Client: Which surface of this cupin domain-containing protein does the nanobody cover?

Target: EVVTFRHPGGGSARLLVGTDAPAILELWDWRLGPGEHHDGDAHPAGTREMLTVLEGQLTLSVYGRSHVVGPGEAVVFSADRPHRYANEHDEPLRFVMVVTEPPAPPDVLAENPHMTDE

Starting nanobody: QVQLVESGGGSVQAGGSLRLSCAASGTTLSRMLVGWFRQAPGKEREGVAALIYYYGLTYYADSVKGRFTVSLDNAKNTVYLQMNSLKPEDTALYYCAATRSYNPRGLREGDFAYWGQGTQVTVSA

Modelled complex:
Amino acid sequence: EVVTFRHPGGGSARLLVGTDAPAILELWDWRLGPGEHHDGDAHPAGTREMLTVLEGQLTLSVYGRSHVVGPGEAVVFSADRPHRYANEHDEPLRFVMVVTEPPAPPDVLAENPHMTDE
Amino acid sequence: QVQLVESGGGSVQAGGSLRLSCAASGTTLSRMLVGWFRQAPGKEREGVAALIYYYGLTYYADSVKGRFTVSLDNAKNTVYLQMNSLKPEDTALYYCAATRSYNPRGLREGDFAYWGQGTQVTVSA
Repeated sequence: EVVTFRHPGGGSARLLVGTDAPAILELWDWRLGPGEHHDGDAHPAGTREMLTVLEGQLTLSVYGRSHVVGPGEAVVFSADRPHRYANEHDEPLRFVMVVTEPPAPPDVLAENPHMTDE
Repeated sequence: QVQLVESGGGSVQAGGSLRLSCAASGTTLSRMLVGWFRQAPGKEREGVAALIYYYGLTYYADSVKGRFTVSLDNAKNTVYLQMNSLKPEDTALYYCAATRSYNPRGLREGDFAYWGQGTQVTVSA
């Protein structure tokens, strides 16, 4: 049974499926009731999020701007900066979101990480 | 090699508080599903709290809602379990666990790849 996660500012999400490293892909099912929101911290560099709205209207704030995304519409954005999902309307909001996270960059100070010269 | 090391357990009277810590090495907890499990004498291990850091998403078992708070200090790669209003039934061996890979089967111990050795919490009446 898929666990429902909750956010203190309201709303809930279920992680439907995800992959292992090094290519991280996650598929999420998000729900926000009227007036609820979720503030996202900057993810690791290169992280992108792609979403489509199934029900209601999403206000997405990123890049210092707000964007309204309605049913059947989709957006992709760089999630390695602060962002916010909000339901500023009277109807329930539901959206499905894919998150992709690149592998961590190699350590530039060690050319062979398991063989250090200390 | 991933290591999870719990600390902060101990004995406390009912109504008291404890904060458990789980320091990780060999992995980055902010990129993982991190959970706290507990096993009381004679019972099966149960998940009590979980955190997905980048989304600020948490889960709490009904028995601990409102009393326990999970959080992560990303700079220290350490997850915490703040336990308030402790009851004798919270007495258990508490484990930190983490996984990158999870699926719709939920927060089951079999879905977690990495485990600490546990820290004992004892709550006296």

Consultant: A stretch of strands and adjoining loops, mixing aromatic, aliphatic and acidic side chains. All structures and binding outcomes here are computed predictions, not measurements. Numbering is sequential along each chain, rather than by an antibody scheme.

Client: What does L57W/L107W do, in CDR2 and CDR3?

Consultant: It is predicted to impair binding, so the start remains the running best. Binder Leu57 nestles among target residues including Phe5, Trp28 and Trp30, while Leu107 only grazes the target. The variant has no reliable pose. Tryptophan may overcrowd position 57, but neither substitution is isolated.

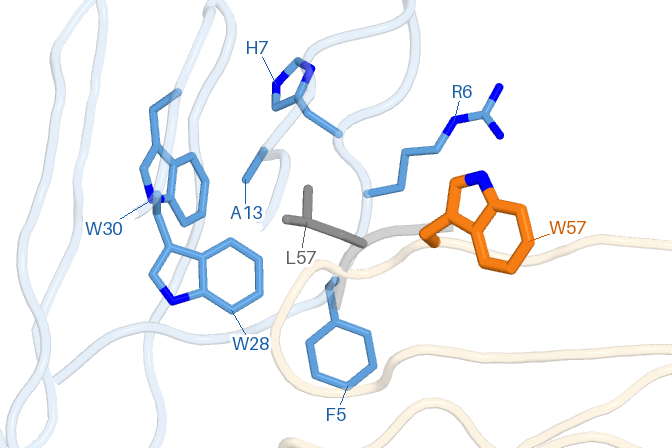
L57W near target Phe5, Trp28 and Trp30, with the old side chain gray, the new orange and target residues blue. Only one of the repeated predictions is pictured each time, with dashes for its possible hydrogen bonds; some don't hold up in repeat predictions, and the text doesn't count them.

Client: And G56R/R105L?

Consultant: Predicted binding is about unchanged, and neither is kept. Binder Arg56 gains a salt bridge to target Asp41, while position 105 stays peripheral. The cost of stripping water from the charges may offset their attraction.

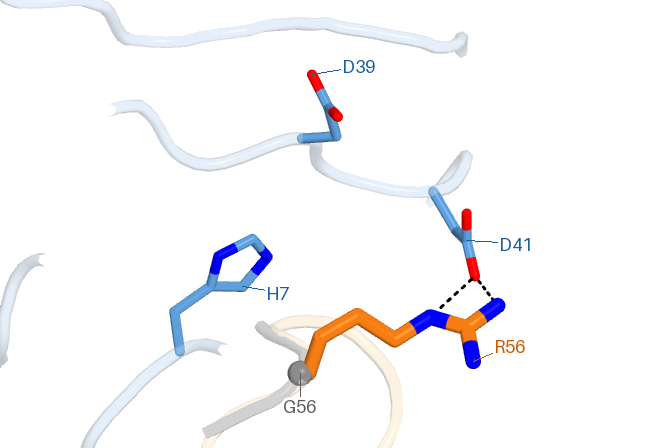
G56R with target His7, Asp39 and Asp41.

Client: What about L33I/Y102H, in CDR1 and CDR3?

Consultant: The predicted effect is positive, making this the running best. Binder residue 102 leaves target Leu15 for Ile24 and Glu26, hydrogen bonding to the latter. That may outweigh losses such as binder residue 33's contact with target Phe5.

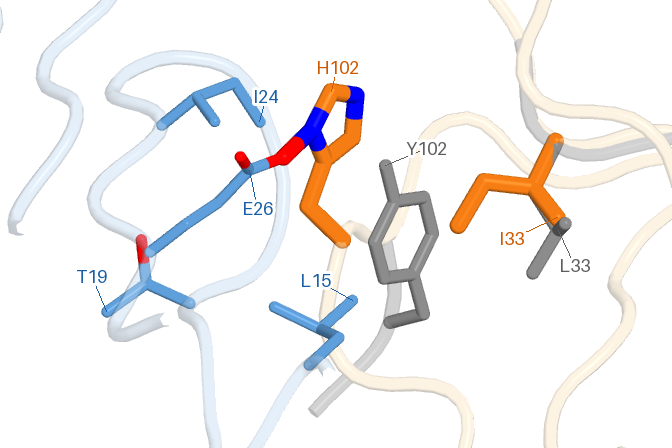
L33I/Y102H with target Leu15, Ile24 and Glu26, the old binder overlaid on the new pose.

Client: How does Y55S/G106Y fare?

Consultant: It is expected to be a much weaker binder and is dropped. Binder Tyr55 lies against target Trp28 and His43 and hydrogen bonds to Glu26; binder Gly106 pairs backbones with target Glu1. The variant cannot be placed confidently, but serine is plausibly too short to replace the ring.

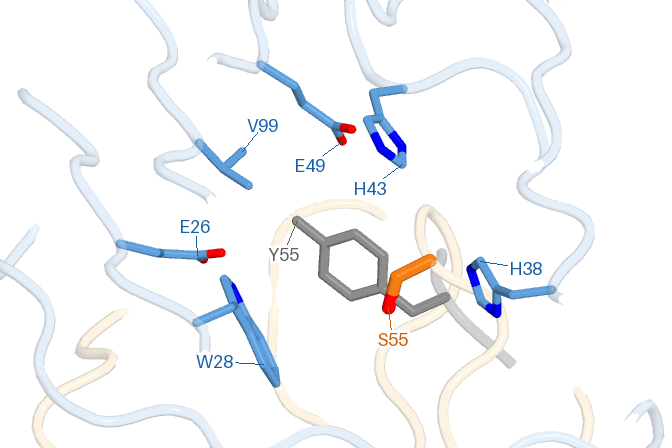
Y55S with target Glu26, Trp28 and His43.

Client: Y54V/L57I, both in CDR2?

Consultant: This is predicted to be very damaging, so the running best stands. Binder Tyr54 rests on target His43 and Pro44, and binder Leu57 in the aromatic cluster. No dependable pose emerges afterward. Both replacements are hydrophobic but beta-branched, suggesting that shape matters.

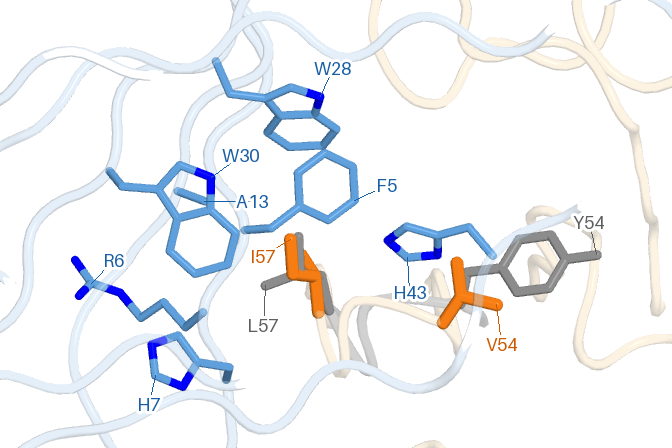
Y54V/L57I with target Phe5, Trp28, Trp30 and His43.

Client: What follows from N103F/G106Y in CDR3?

Consultant: It is predicted to be tolerated, without being adopted. Binder residue 103 loosens against target Val17, and binder residue 106 trades its backbone bond for packing on target Glu1 and Val2. Tolerance of G106Y here points to Y55S as the likelier cause of the earlier loss.

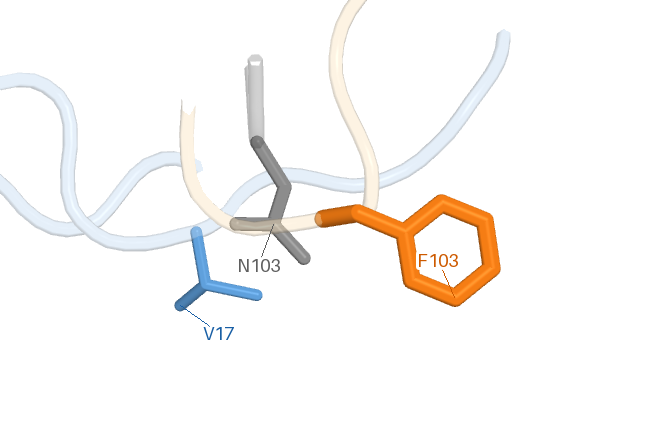
N103F with target Val17, the old binder overlaid on the new pose.

Client: And removing the hydroxyls with Y54F/Y55F?

Consultant: The predicted effect is neutral, and the tyrosines stay. Binder Phe54 keeps the same neighbors. Binder Phe55 loses the bond to target Glu26 but adds packing on target Trp30, His38 and Met97. The hydroxyls appear dispensable here.

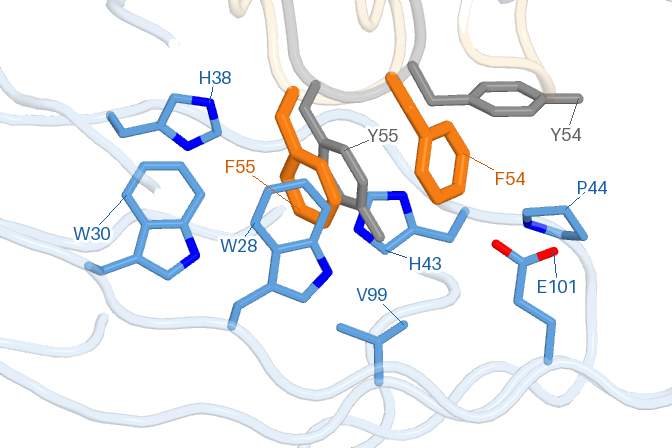
Y54F/Y55F with target Trp28, Trp30, His43 and Pro44.

Client: What about Y54N/L57Q?

Consultant: It is predicted to impair binding severely and is discarded. With no trustworthy pose, the new contacts are unknown. Polar amides probably substitute poorly for a ring and a leucine lying against largely aromatic target surfaces.

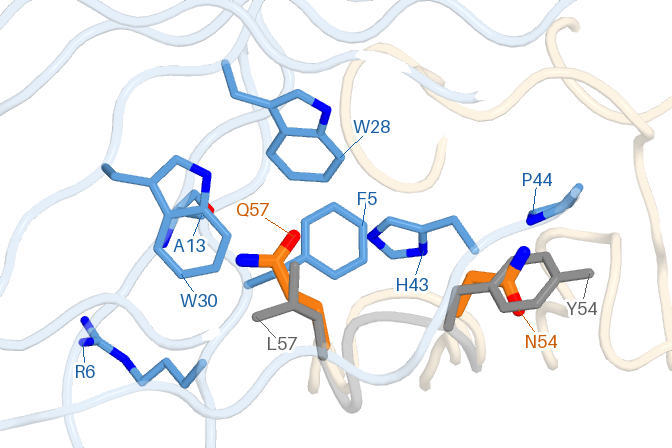
Y54N/L57Q overlaid on the earlier pose, with target Phe5, Trp28 and His43.

Client: How about I52L/Y55K?

Consultant: Expected binding is similar, so nothing carries forward. Binder Leu52 keeps target Trp28 but loses Phe5. Binder Lys55 retains contact with target Trp28 and the backbone bond to His38, adding a salt bridge to target Glu49. Its long chain may partly stand in for the ring.

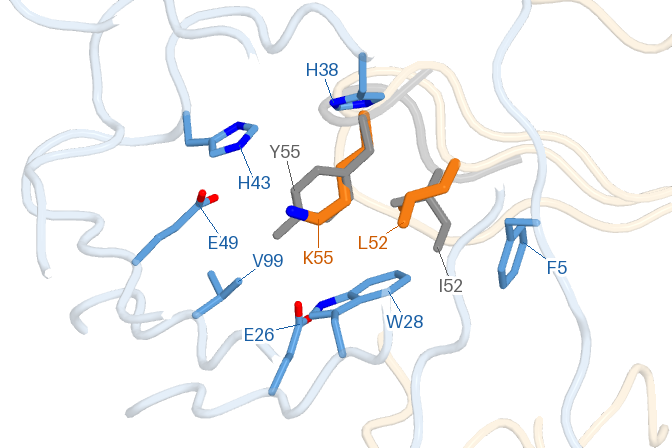
I52L/Y55K with target Phe5, Trp28, His38 and Glu49.

Client: And P104F/L107F in CDR3?

Consultant: This variant is predicted to improve binding and becomes the running best. Binder Phe104 keeps proline's contact with target Leu15 and also reaches Phe5, while binder residue 107 eases off target Val3. Broader hydrophobic coverage may explain the gain, despite binder His102 losing its bond to target Glu26.

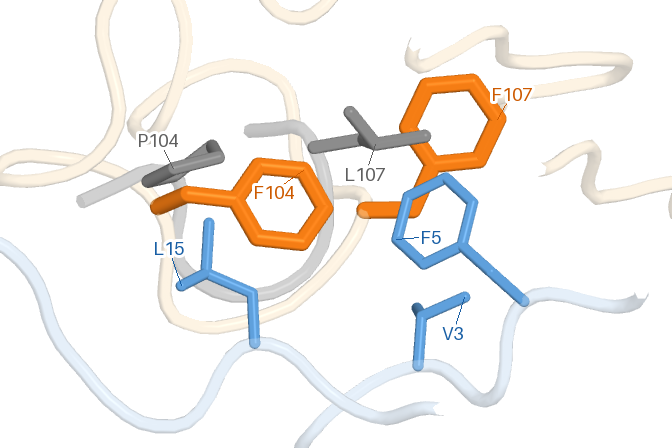
P104F/L107F with target Val3, Phe5 and Leu15.

Client: What does T99I/S101T do in that loop?

Consultant: It is predicted to be advantageous, and both are kept. Binder residue 101 stays on target Glu26 and swaps Leu15 for Trp28, perhaps helped by the added methyl. Binder His102 gains a bond to target Thr19's backbone. Position 99 makes no lasting contact either way, so any contribution is probably indirect.

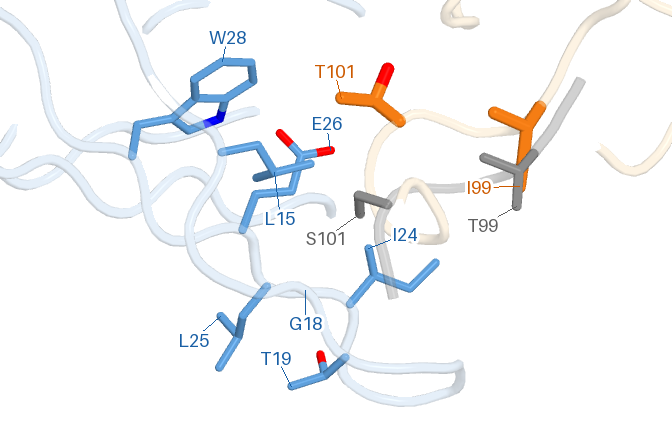
T99I/S101T with target Leu15, Thr19, Glu26 and Trp28.

Client: R31E/Y55R, in CDR1 and CDR2?

Consultant: Predicted binding hardly moves, and the running best stands. Binder residue 31 loses target Pro44. Binder Arg55 packs less widely than tyrosine but keeps target Trp28 and, like lysine, forms a salt bridge with Glu49, possibly compensating.

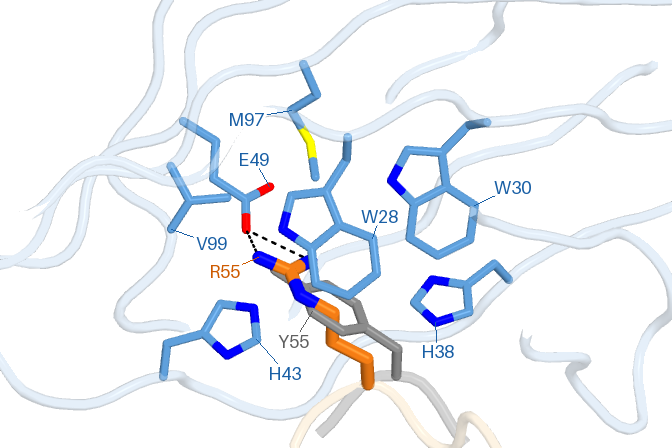
Y55R with target Trp28, His43 and Glu49.

Client: And M32Y/T58L?

Consultant: This is expected to be a stronger binder, and both carry forward. Binder Leu58 keeps the backbone pairing with target Arg6, exchanging threonine's additional hydrogen bond for nonpolar contact with target Pro8. Binder Tyr54 gains bonds to target Asp41 and His43, which may also help. Position 32 has no steady contact before or after.

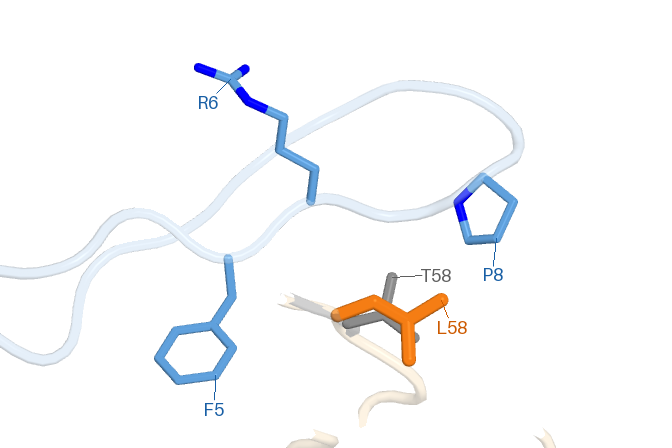
T58L with target Phe5, Arg6 and Pro8.

Client: How does I52T/R105G fare?

Consultant: The predicted effect is strongly negative, so it is dropped. Binder residue 52 still meets target Phe5 and Trp28, and 105 remains marginal, but the pose shifts and binder Tyr54 loses its new bonds. Polar threonine may suit those rings poorly, or glycine may loosen CDR3.

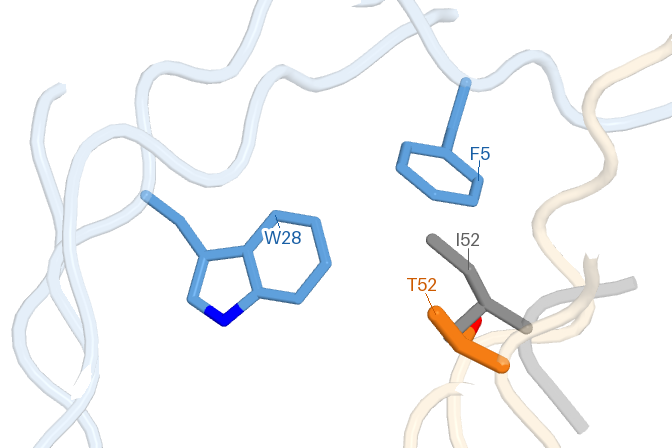
I52T with target Phe5 and Trp28.

Client: What about R31K/Y53W?

Consultant: It is predicted to improve binding and becomes the running best. Binder Lys31 preserves arginine's contact with target Pro44 and salt bridge to Glu101, while neither residue at 53 steadily touches the target. The contacts do not explain this gain.

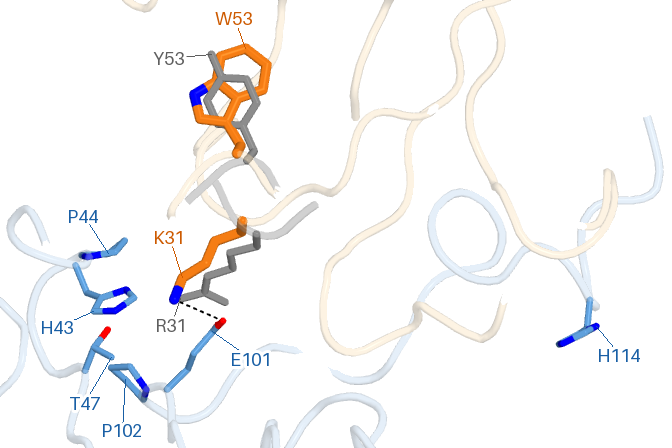
R31K/Y53W with target His43, Pro44 and Glu101.

Client: And G56P/N103F?

Consultant: This variant is predicted to be highly damaging and is not kept. Binder residue 103 trades its hydrogen bond to target Asp20 for packing, and 56 still only brushes the target. The binder also loses Lys31's salt bridge and Tyr54's bonds to target Asp41 and His43. Proline may distort CDR2; N103F is tolerated in an earlier pair, though without that Asp20 bond to lose.

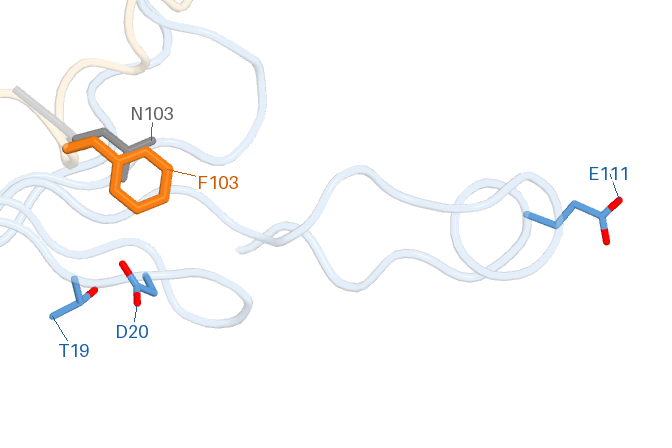
N103F with target Thr19, Asp20 and Glu111.

Client: Which design is best overall?

Consultant: The one carrying R31K/M32Y/L33I/Y53W/T58L/T99I/S101T/Y102H/P104F/L107F. It is predicted to bind far better than the start, with a confidently modelled interface.

Final nanobody: QVQLVESGGGSVQAGGSLRLSCAASGTTLSKYIVGWFRQAPGKEREGVAALIWYYGLLYYADSVKGRFTVSLDNAKNTVYLQMNSLKPEDTALYYCAAIRTHNFRGFREGDFAYWGQGTQVTVSA

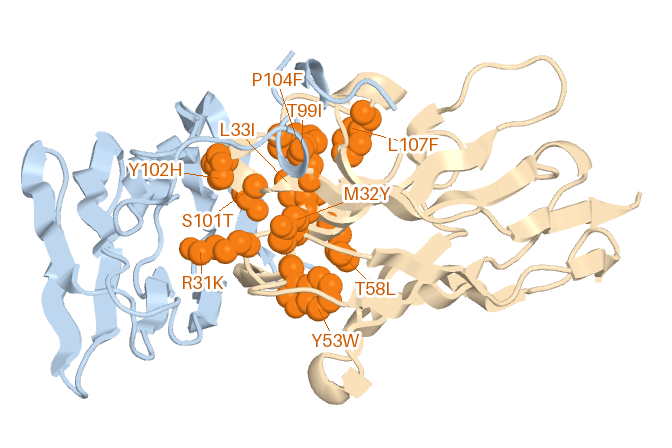
The final complex, target pale blue and binder pale orange, with side chains that differ from the start as orange spheres.

Client: So what does this target want from a binder?

Consultant: The predictions favor hydrophobic coverage of target Phe5, Trp28 and Trp30 by binder Ile52, Tyr55 and Leu57, extended toward target Val3 by binder Tyr59, Phe104 and Phe107. Position 55 accepts an aromatic ring or a long, positive side chain, and 54 appears to prefer an aromatic.

Around that core, they favor binder Leu58 pairing backbones with target Arg6, binder Thr101 and His102 beside target Glu26, binder Asn103 bonding to target Asp20, and positive charges at binder 31 and 100 facing target Glu101.

They argue against replacing binder Leu57, and against serine at 55, valine or asparagine at 54, threonine at 52, proline at 56 and glycine at 105. Since the substitutions come in pairs, each single-position preference remains an inference.